The target is an aspartate kinase from Elsinoaceae, possibly just one domain of it: MTHGAEHDVSSQTPVTSTSAMIAGMTPFLHQDRCVYATFKRPIDSGLLIEILDISNAIFNEGKDGLSILLPLEKLGALSDHLSMVEPIMRHIELQVYSSLEGVGLTAAIANALTAINLPCNVVAALKHDHIYVPEDRADEAMMALHRLVEEAKRKQSSAT

The starting design is a 64-residue minibinder: MEIEKITLEEFAELILENQEDSRFFIVPNGDGDRVLIFTYDDGDEEIEAYFSADDYEIYMIRYK

Folding the sequences together gives this model.
């Protein structure tokens, strides 16, 4: 006797369950190899503009400076200005609906990767979330993410 | 609120001048754009930067 509430169109944008969000997720592994880096020395605005142009992400860490996430293949001569931090990472883009509907998604991703003892860096964005994992474990991470998607799809099918 | 477009060079200079006292991040999105929110220490001004494949559009927003 619970079907009456399911036809309320005004609430049809349901509080989307984490399962529903995950079930619609399409993990995509980018080819680029990426690293975190920081500047070796004080810089001018010209150099910063060059870094802005090629970076995937930049985080301001206050006294600790800028953490710059960028693809190795775009470094060129800029590498002379950067201290790069291992490991080399691969970029996995989580192709789902808007971040507003991703409540709990980041936690589920982190839990899935934690279950295989895999460190990751999650970068939330307006449209898609992005994950960076050590390059030598990228395939393992993709397998874990696909299992998470398949498990979520099973849960949706069971609820029907 | 007041909205003013600023140049990429003005934006870079603001980052360098205020780096320790500002909060910002720049992240990718799925279509090659990047978005940044930059605030000064007191929170009266905010910059939204939109980095498209074709151009940079950077707006300073003043809430008072």
């Amino acid at each position: 006797m619970t079907h009456g509430a399911e036809h309320d169109v005004s609430s049809q944008t349901p509080v989307t369950s984490t399962s529903a969000m995950i079930a619609g997720m399409t993990p995509f592994l980018h080819q680029d190899r990426c690293v975190y880096a920081t500047f070796k020395r004080p810089i001018d605005s010209g150099l910063l503009i060059e870094i802005l142009d090629i970076s995937n992400a930049i985080f301001n860490e206050g006294k600790d400076g800028l953490s710059i996430l960028l693809p190795l293949e775009k470094l060129g001569a800029l590498s002379d200005h950067l201290s790069m931090v291992e490991p080399i990472m691969r970029h996995i883009e989580l192709q789902v609906y808007s971040s507003l509907e991703g409540v709990g998604l980041t936690a589920a991703i982190a839990n899935a990767l934690t279950a295989i003892n895999l460190p990751c860096n999650v970068v939330a964005a307006l449209k898609h979330d992005h994950i960076y994992v050590p390059e030598d474990r990228a395939d393992e991470a993709m397998m874990a993410l696909h299992r998470l998607v398949e498990e979520a799809k099973r849960k949706q099918s069971s609820a029907t | 609120m007041e909205i003013e477009k600023i140049t990429l060079e003005e934006f870079a200079e603001l980052i360098l001048e205020n780096q320790e006292d500002s909060r910002f991040f720049i992240v990718p999105n799925g279509d090659g754009d990047r978005v940044l929110i930059f605030t000064y220490d007191d929170g009266d001004e905010e910059i939204e930067a939109y980095f498209s494949a074709d151009d940079y559009e950077i707006y300073m927003i003043r809430y008072k």

The site has two neighboring features. A target helix offers the hydrophobic side chains L48, I49 and L52 to the binder's first helix, while a target strand running through N56, I58 and N60 pairs with the binder's second strand. Nearby, binder Q19 hydrogen-bonds to target N60 and G62, and binder R34 reaches the backbone of target L52 and S55.

All the structures and binding outcomes here are computed, not measured. Each trial mutates the best design so far, called the parent.

## Trial 1: E20, F25, F38

E20->D, F25->E and F38->M may render the binder far less potent than the parent, the prediction says. In the parent, E20 rests against target G62 and K63, F25 lies on target F59, and F38 has no stable partner. The variant has no reliable pose, so the cause is uncertain, though a charge beside the target's aromatic ring could be costly.

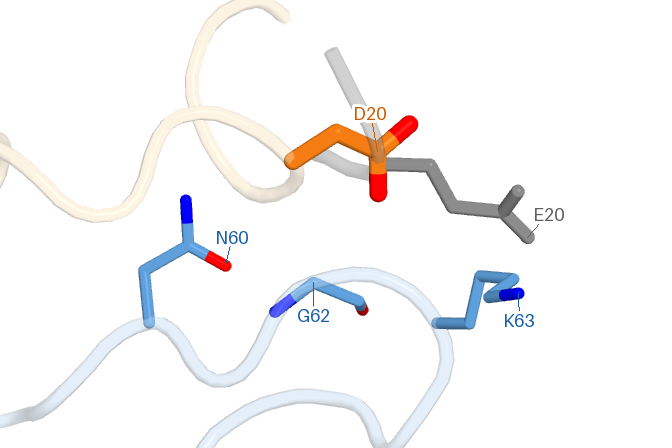
E20->D near target N60, G62 and K63, with the old side chain gray, the new one orange and target residues blue. Here and below, any dashes link polar atoms that lie close in one sampled model; the text counts only contacts that most of the models share.

## Trial 2: E20, P28, R34

For E20->R, P28->H and R34->K, the computed call on binding is unfavorable. R20 only grazes target G62 and K63, and H28 gives up proline's contact with target H130. K34 loses the hydrogen bonds to the backbone of target L52 and S55, perhaps because lysine cannot bridge carbonyls as arginine's broad tip does. Binder F24 also slips off target L66.

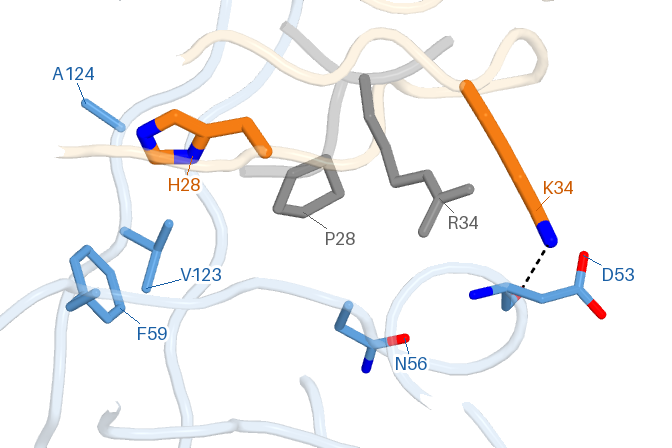
P28->H and R34->K near target D53, N56 and V123, with the old binder laid onto the new pose.

## Trial 3: I26, P28, N29

Predicted binding by the I26->P, P28->R and N29->D variant trails the parent's by a wide margin. No convincing complex emerges. Binder I26 normally pairs its backbone with target I58, and proline, which lacks an amide hydrogen and fits strands poorly, is a likely culprit. The other mutations may contribute too.

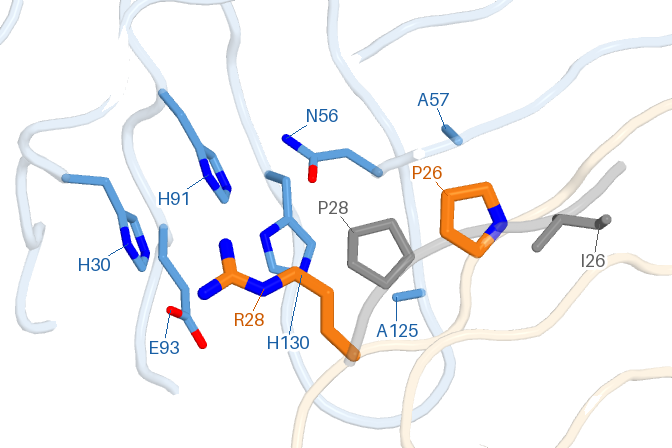
P28->R and I26->P near target N56, A57 and H130, with the variant laid onto the parent's pose.

## Trial 4: E20, F24, R34

Once E20->Q, F24->V and R34->H are made, the binder is expected to grip far more loosely than the parent. Its placement is uncertain, but the old contacts suggest a problem of reach. Valine offers less surface than F24 lays on target N60 and L66, and histidine may fall short of the target backbone that R34 binds.

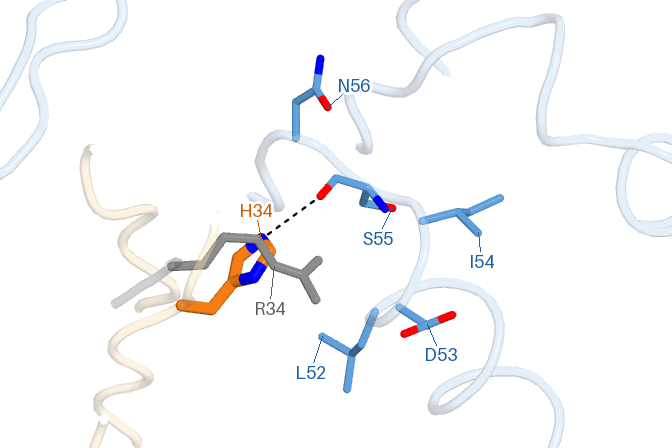
R34->H beside target L52, D53 and S55.

## Trial 5: E13, D31, Y56

With E13->D, D31->E and Y56->K, the design is predicted to bind about as strongly as the parent. D13 gains a hydrogen bond to target S45, while the D31 salt bridge to target K127 and the Y56 hydrogen bond to target D53 disappear. These polar contacts may be worth little, or the gain may offset the losses. The parent stays.

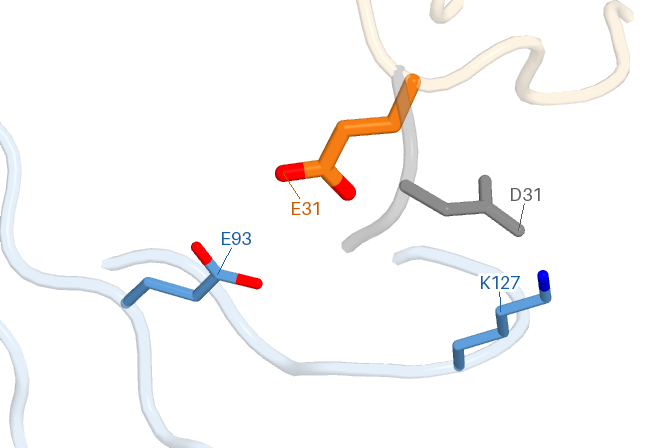
D31->E near target E93 and K127.

## Trial 6: L14, F25, N29

Checked in silico, L14->F, F25->T and N29->Q look like an upgrade. Q29 settles against target L126, where N29 only brushes target A125 and K127. T25, a good strand former, keeps the contact with target F59, and F14 has no steady contact. Meanwhile binder E20 loosens from target G62 and K63, and P28 leaves target H130. No single mutation can take the credit, and all three carry forward into the new parent.

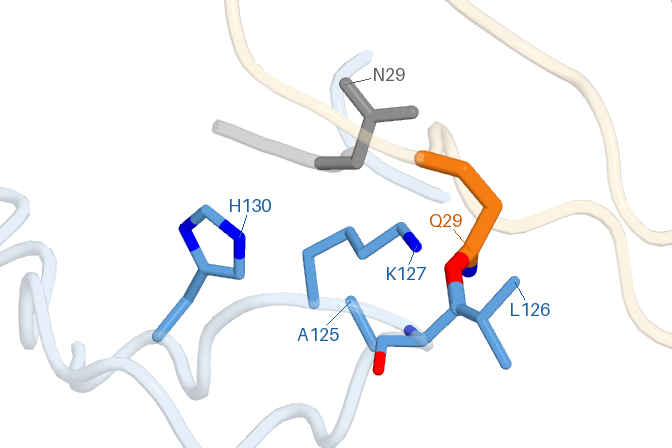
N29->Q beside target A125, L126 and K127.

## Trial 7: L8, E13, F24

Modelling suggests that L8->I, E13->Q and F24->L may make the binder much less potent than its new parent. There is no dependable structure to inspect. In the parent, L8 touches target I49, E13 skims target S45, and F24 covers target N60 and L66, so reshaping the hydrophobic contacts seems the likeliest cost.

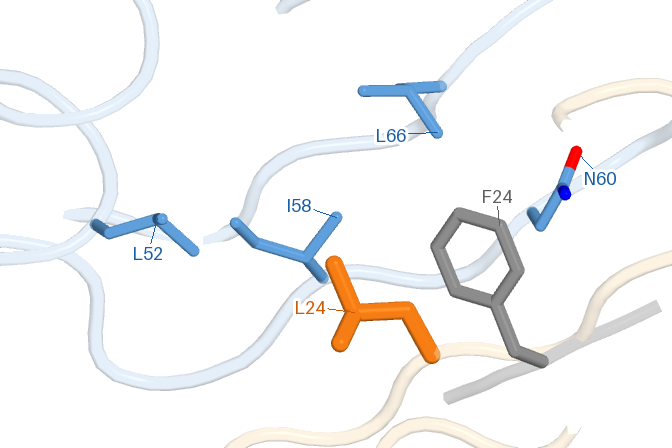
F24->L among target I58, N60 and L66.

## Trial 8: L16, F24, I37

The predicted effect of L16->V, F24->L and I37->L on binding is unfavorable. V16 loses target S45, L24 no longer lies against target N60 and L66, and L37 drops a faint contact with target L126. The binder shifts, breaking the backbone bond between its I26 and target I58. Smaller side chains at 16 and 24 may leave the strand poorly seated.

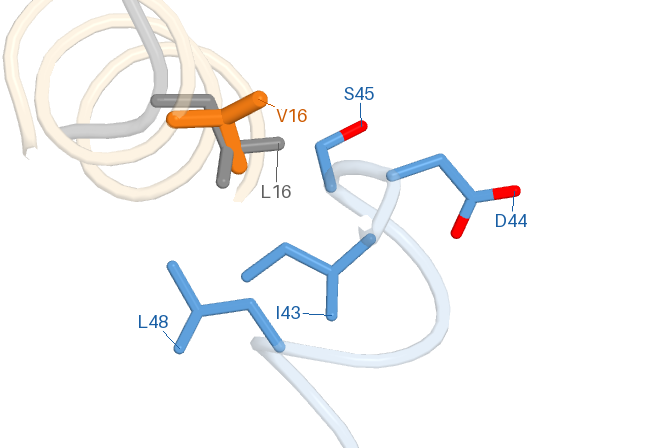
L16->V against target I43, D44, S45 and L48.

## Trial 9: L16, Q19, F24

With L16->Q, Q19->N and F24->S, modelled binding falls far behind the parent's. The variant cannot be placed with confidence. Polar groups replace the leucine that meets target I43 and L48 and the ring that meets target L66, probably weakening both patches. The shorter N19 may also miss glutamine's hydrogen bonds to target N60 and G62.

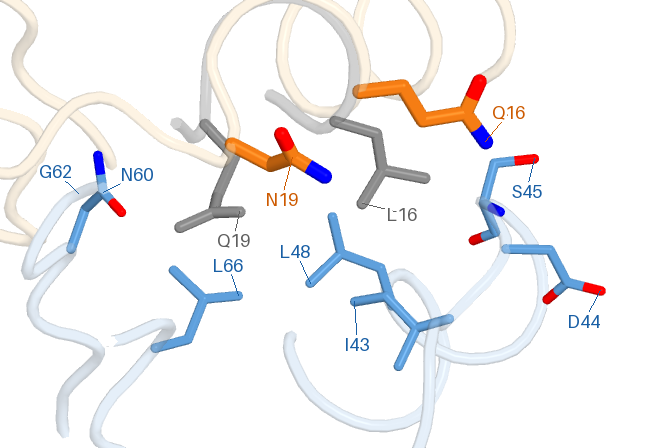
Q19->N and L16->Q near target I43, L48, N60 and G62, with the variant laid onto the parent's pose.

## Trial 10: F11, E13, Q29

After F11->Q, E13->D and Q29->A, the predicted grip is much looser than the parent's. No trustworthy pose is found. E13->D was part of the neutral fifth trial, so suspicion falls on the others: glutamine removes the ring lying on target L52, and alanine probably cannot reach target L126.

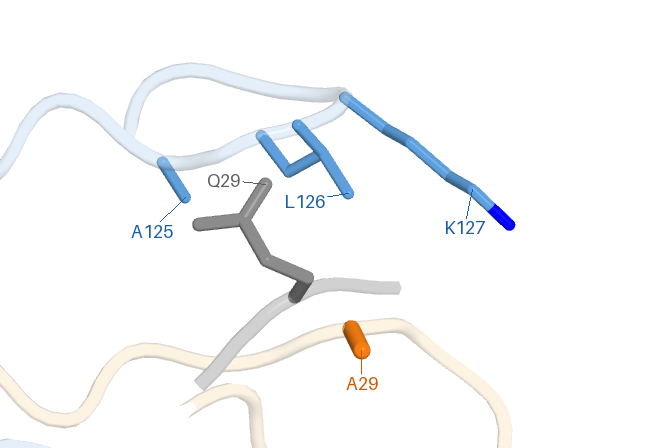
Q29->A next to target A125, L126 and K127.

## Trial 11: Q19, F24, P28

Given Q19->R, F24->W and P28->K, the design is expected to bind less strongly than the parent. Yet W24 adds packing against target I58, and K28 pairs with the backbone of target N56 while bonding to that of L52, D53 and S55. The losses may outweigh these gains. R19 gives up glutamine's side-chain bonds to target N60 and G62 and its contact with L66, and W24 lacks the backbone pairing with target N60.

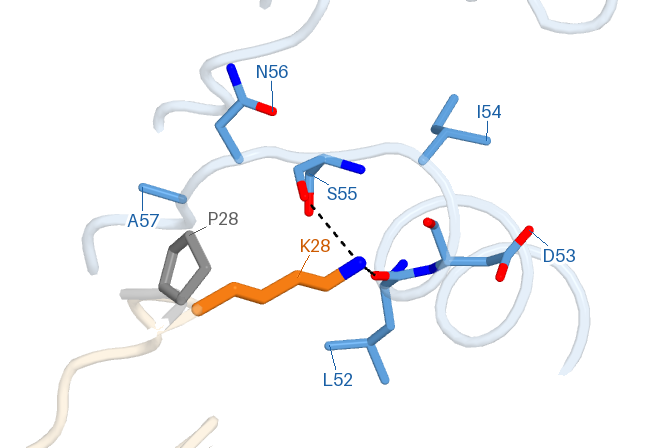
P28->K alongside target L52, D53, S55 and N56.

## Trial 12: L16, Q19, R34

In silico, L16->V, Q19->S and R34->Y look like a major downgrade. V16 no longer reaches target L48, and S19 keeps only its backbone hydrogen bond to target N60. Y34 leans on target L52 but forfeits the bond to target S55. Added packing apparently cannot make up for the shorter side chains and missing hydrogen bonds.

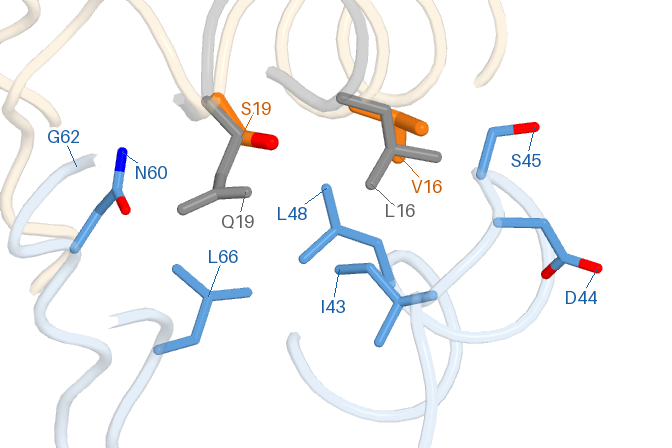
L16->V and Q19->S near target L48, N60, G62 and L66.

## Trial 13: E9, L16, E20

E9->M, L16->F and E20->D may leave the binder far less potent than the parent, according to the prediction. The bound arrangement is unresolved. In the parent, E9 touches target I49, E20 hardly engages, and L16 nestles among target I43, D44, S45 and L48. A rigid phenyl ring might not fit that niche, although this trial does not isolate it.

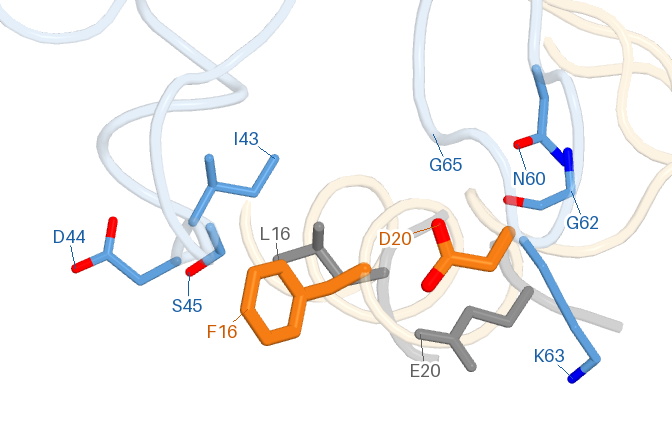
L16->F and E20->D near target I43, S45, G62 and K63, with the variant laid onto the parent's pose.

## Trial 14: A12, E20, I26

The computed verdict on A12->P, E20->R and I26->Y is strongly unfavorable. Without a credible pose, the parent supplies the only clues. Its A12 sits within the helix, close against target S45, L48 and I49, where proline could introduce a kink. Its I26 fits against target L52 and I58, where tyrosine could be too bulky.

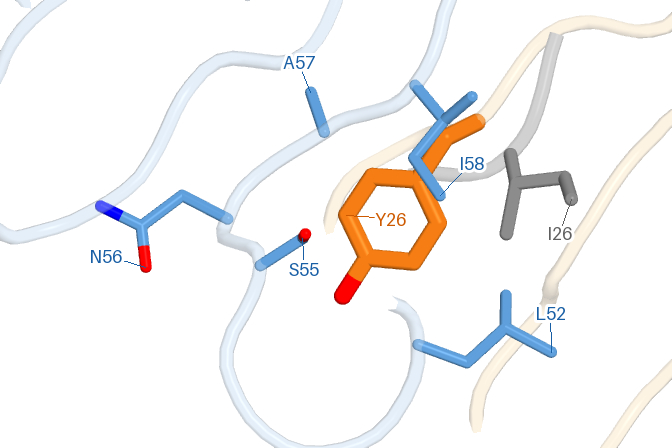
I26->Y near target L52, N56 and I58, with the variant laid onto the parent's pose.

## Trial 15: I15, E20, R34

The I15->Y, E20->R and R34->Q variant lags far behind the parent in predicted binding. It finds no well-defined position on the target. Tyrosine may crowd the spot where I15 meets target L48, and glutamine lacks the length and charge that R34 brings to the backbone of target S55.

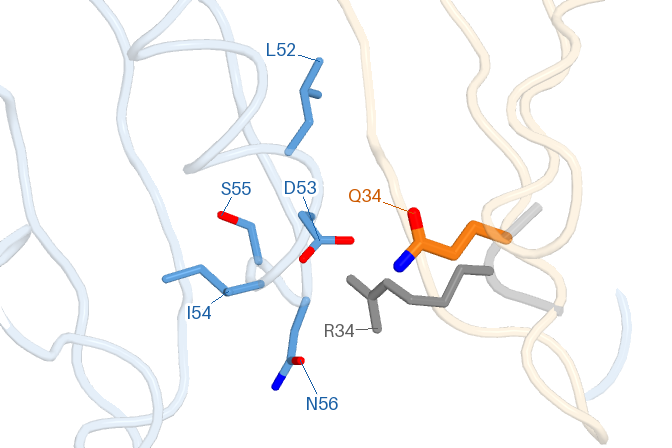
R34->Q near target L52, D53 and S55, with the variant laid onto the parent's pose.

## Trial 16: F24, P28, Y56

Once F24->W, P28->K and Y56->K are made, the binder is predicted to grip far more tightly than the parent. W24 spreads its larger ring over target I58, N60 and L66 and keeps the backbone pairing with N60. K28 has the amide hydrogen that proline lacks, and it extends the pairing to target N56. K56, like the tyrosine it replaces, has no steady contact. Elsewhere, binder R23 gains target E61, while some packing goes, including Q29 on target L126.

All three mutations carry forward. Trial 11 also has W24 and K28, but it replaces Q19 and keeps Y56. Since position 56 is not engaged here, retaining Q19 is the likelier reason for the difference.

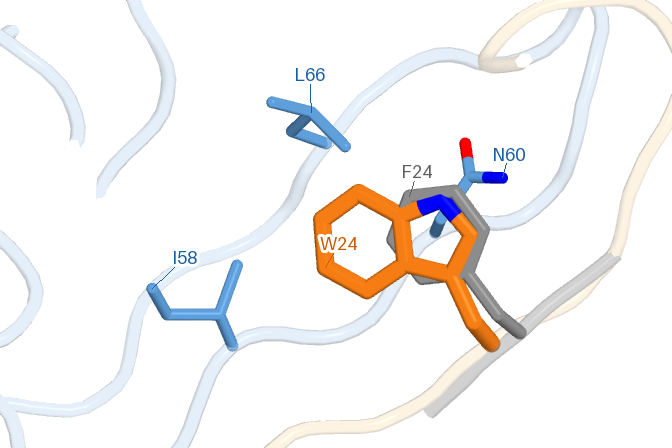
F24->W against target I58, N60 and L66.

## Trial 17: I15, K28, R34

Mutated by I15->V, K28->A and R34->N, the new parent is expected to bind much less strongly. No reliable complex is available. Alanine could in principle keep the backbone pairing with target N56, so lost side-chain reach is a plausible cause. In the parent, I15 extends to target L48, K28 lies along target N56, and R34 bonds to the backbone of target L52, D53 and S55.

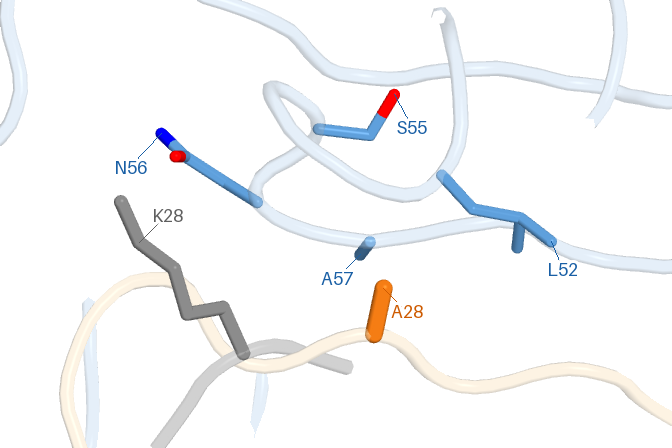
K28->A beside target L52, S55 and N56.

## Trial 18: L8, Q19, R34

A computational check of L8->V, Q19->H and R34->T points to a steep downgrade. V8 still meets target I49, but H19 retains only a backbone bond to target N60, and T34 loses hold of the target. Binder S22 also drops its side-chain bond to target N60. A new bond from K28 to target L52 and extra helix packing seem too little to replace that polar network.

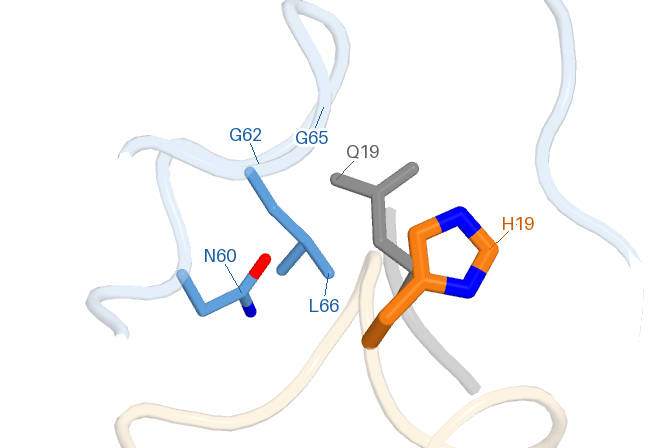
Q19->H near target N60, G62 and L66.

## Trial 19: L16, W24, I26

L16->S, W24->T and I26->R are predicted to render the binder far less potent than the parent. The pose is again uncertain. Serine and threonine remove much of the surface that covers target L48, I58 and L66, and arginine brings a charge toward target L52. Together they probably dismantle the hydrophobic center of the interface.

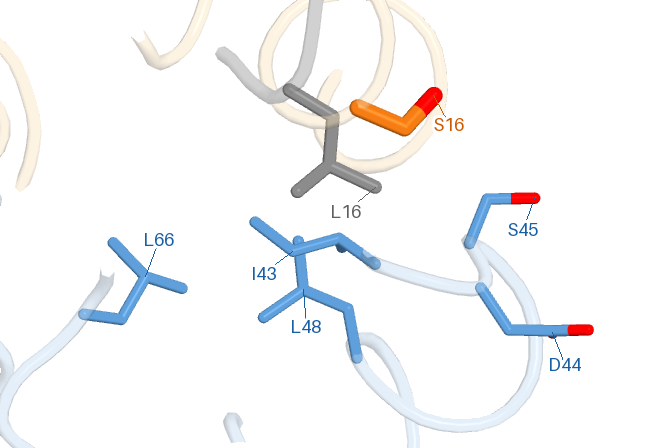
L16->S among target I43, S45, L48 and L66.

## The resulting design

The best design overall comes from trial 16: MEIEKITLEEFAEFILENQEDSRWTIVKQGDGDRVLIFTYDDGDEEIEAYFSADDKEIYMIRYK

It carries L14->F, F25->T and N29->Q from trial 6, plus F24->W, P28->K and Y56->K. Its predicted binding is far better than the starting design's, and its interface is modelled with confidence.

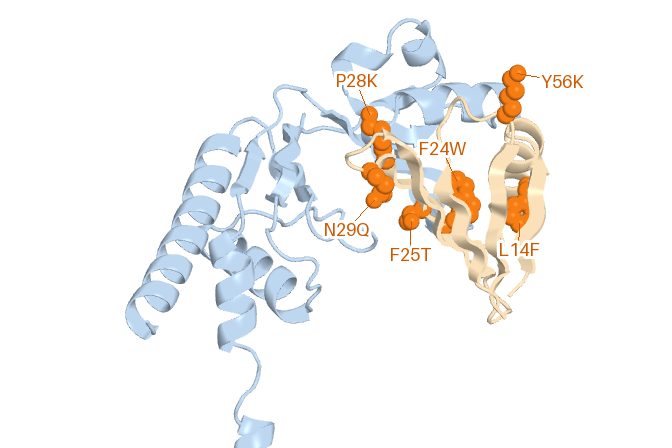
The final complex, with the target pale blue, the binder pale orange and side chains that differ from the start as orange spheres.

## What this target wants

Because the mutations come in groups, the preferences at single positions are inferences. The predictions favor a binder strand that pairs with target N60, I58 and N56 through positions 24, 26 and 28. The best combination has a large aromatic at 24, isoleucine at 26 and lysine at 28. Position 25 need not be aromatic, since threonine also sits on target F59.

They also favor precise polar contacts at both ends of that strand: glutamine at 19 for target N60 and G62, and arginine at 34 for the target backbone around L52 to S55. Every variant that replaces either is predicted to bind worse. On the binder helix, the favored face is hydrophobic and closely fitted, with L8, a small A12, I15 and L16 covering target I43, L48 and I49, and with F11 kept alongside.

The loop contacts from binder positions 31 and 56 appear more negotiable. What the predictions discourage is shrinking position 24, changing the size or polarity of 15 and 16, putting bulk or charge at 26, and introducing proline into the helix or the paired strand.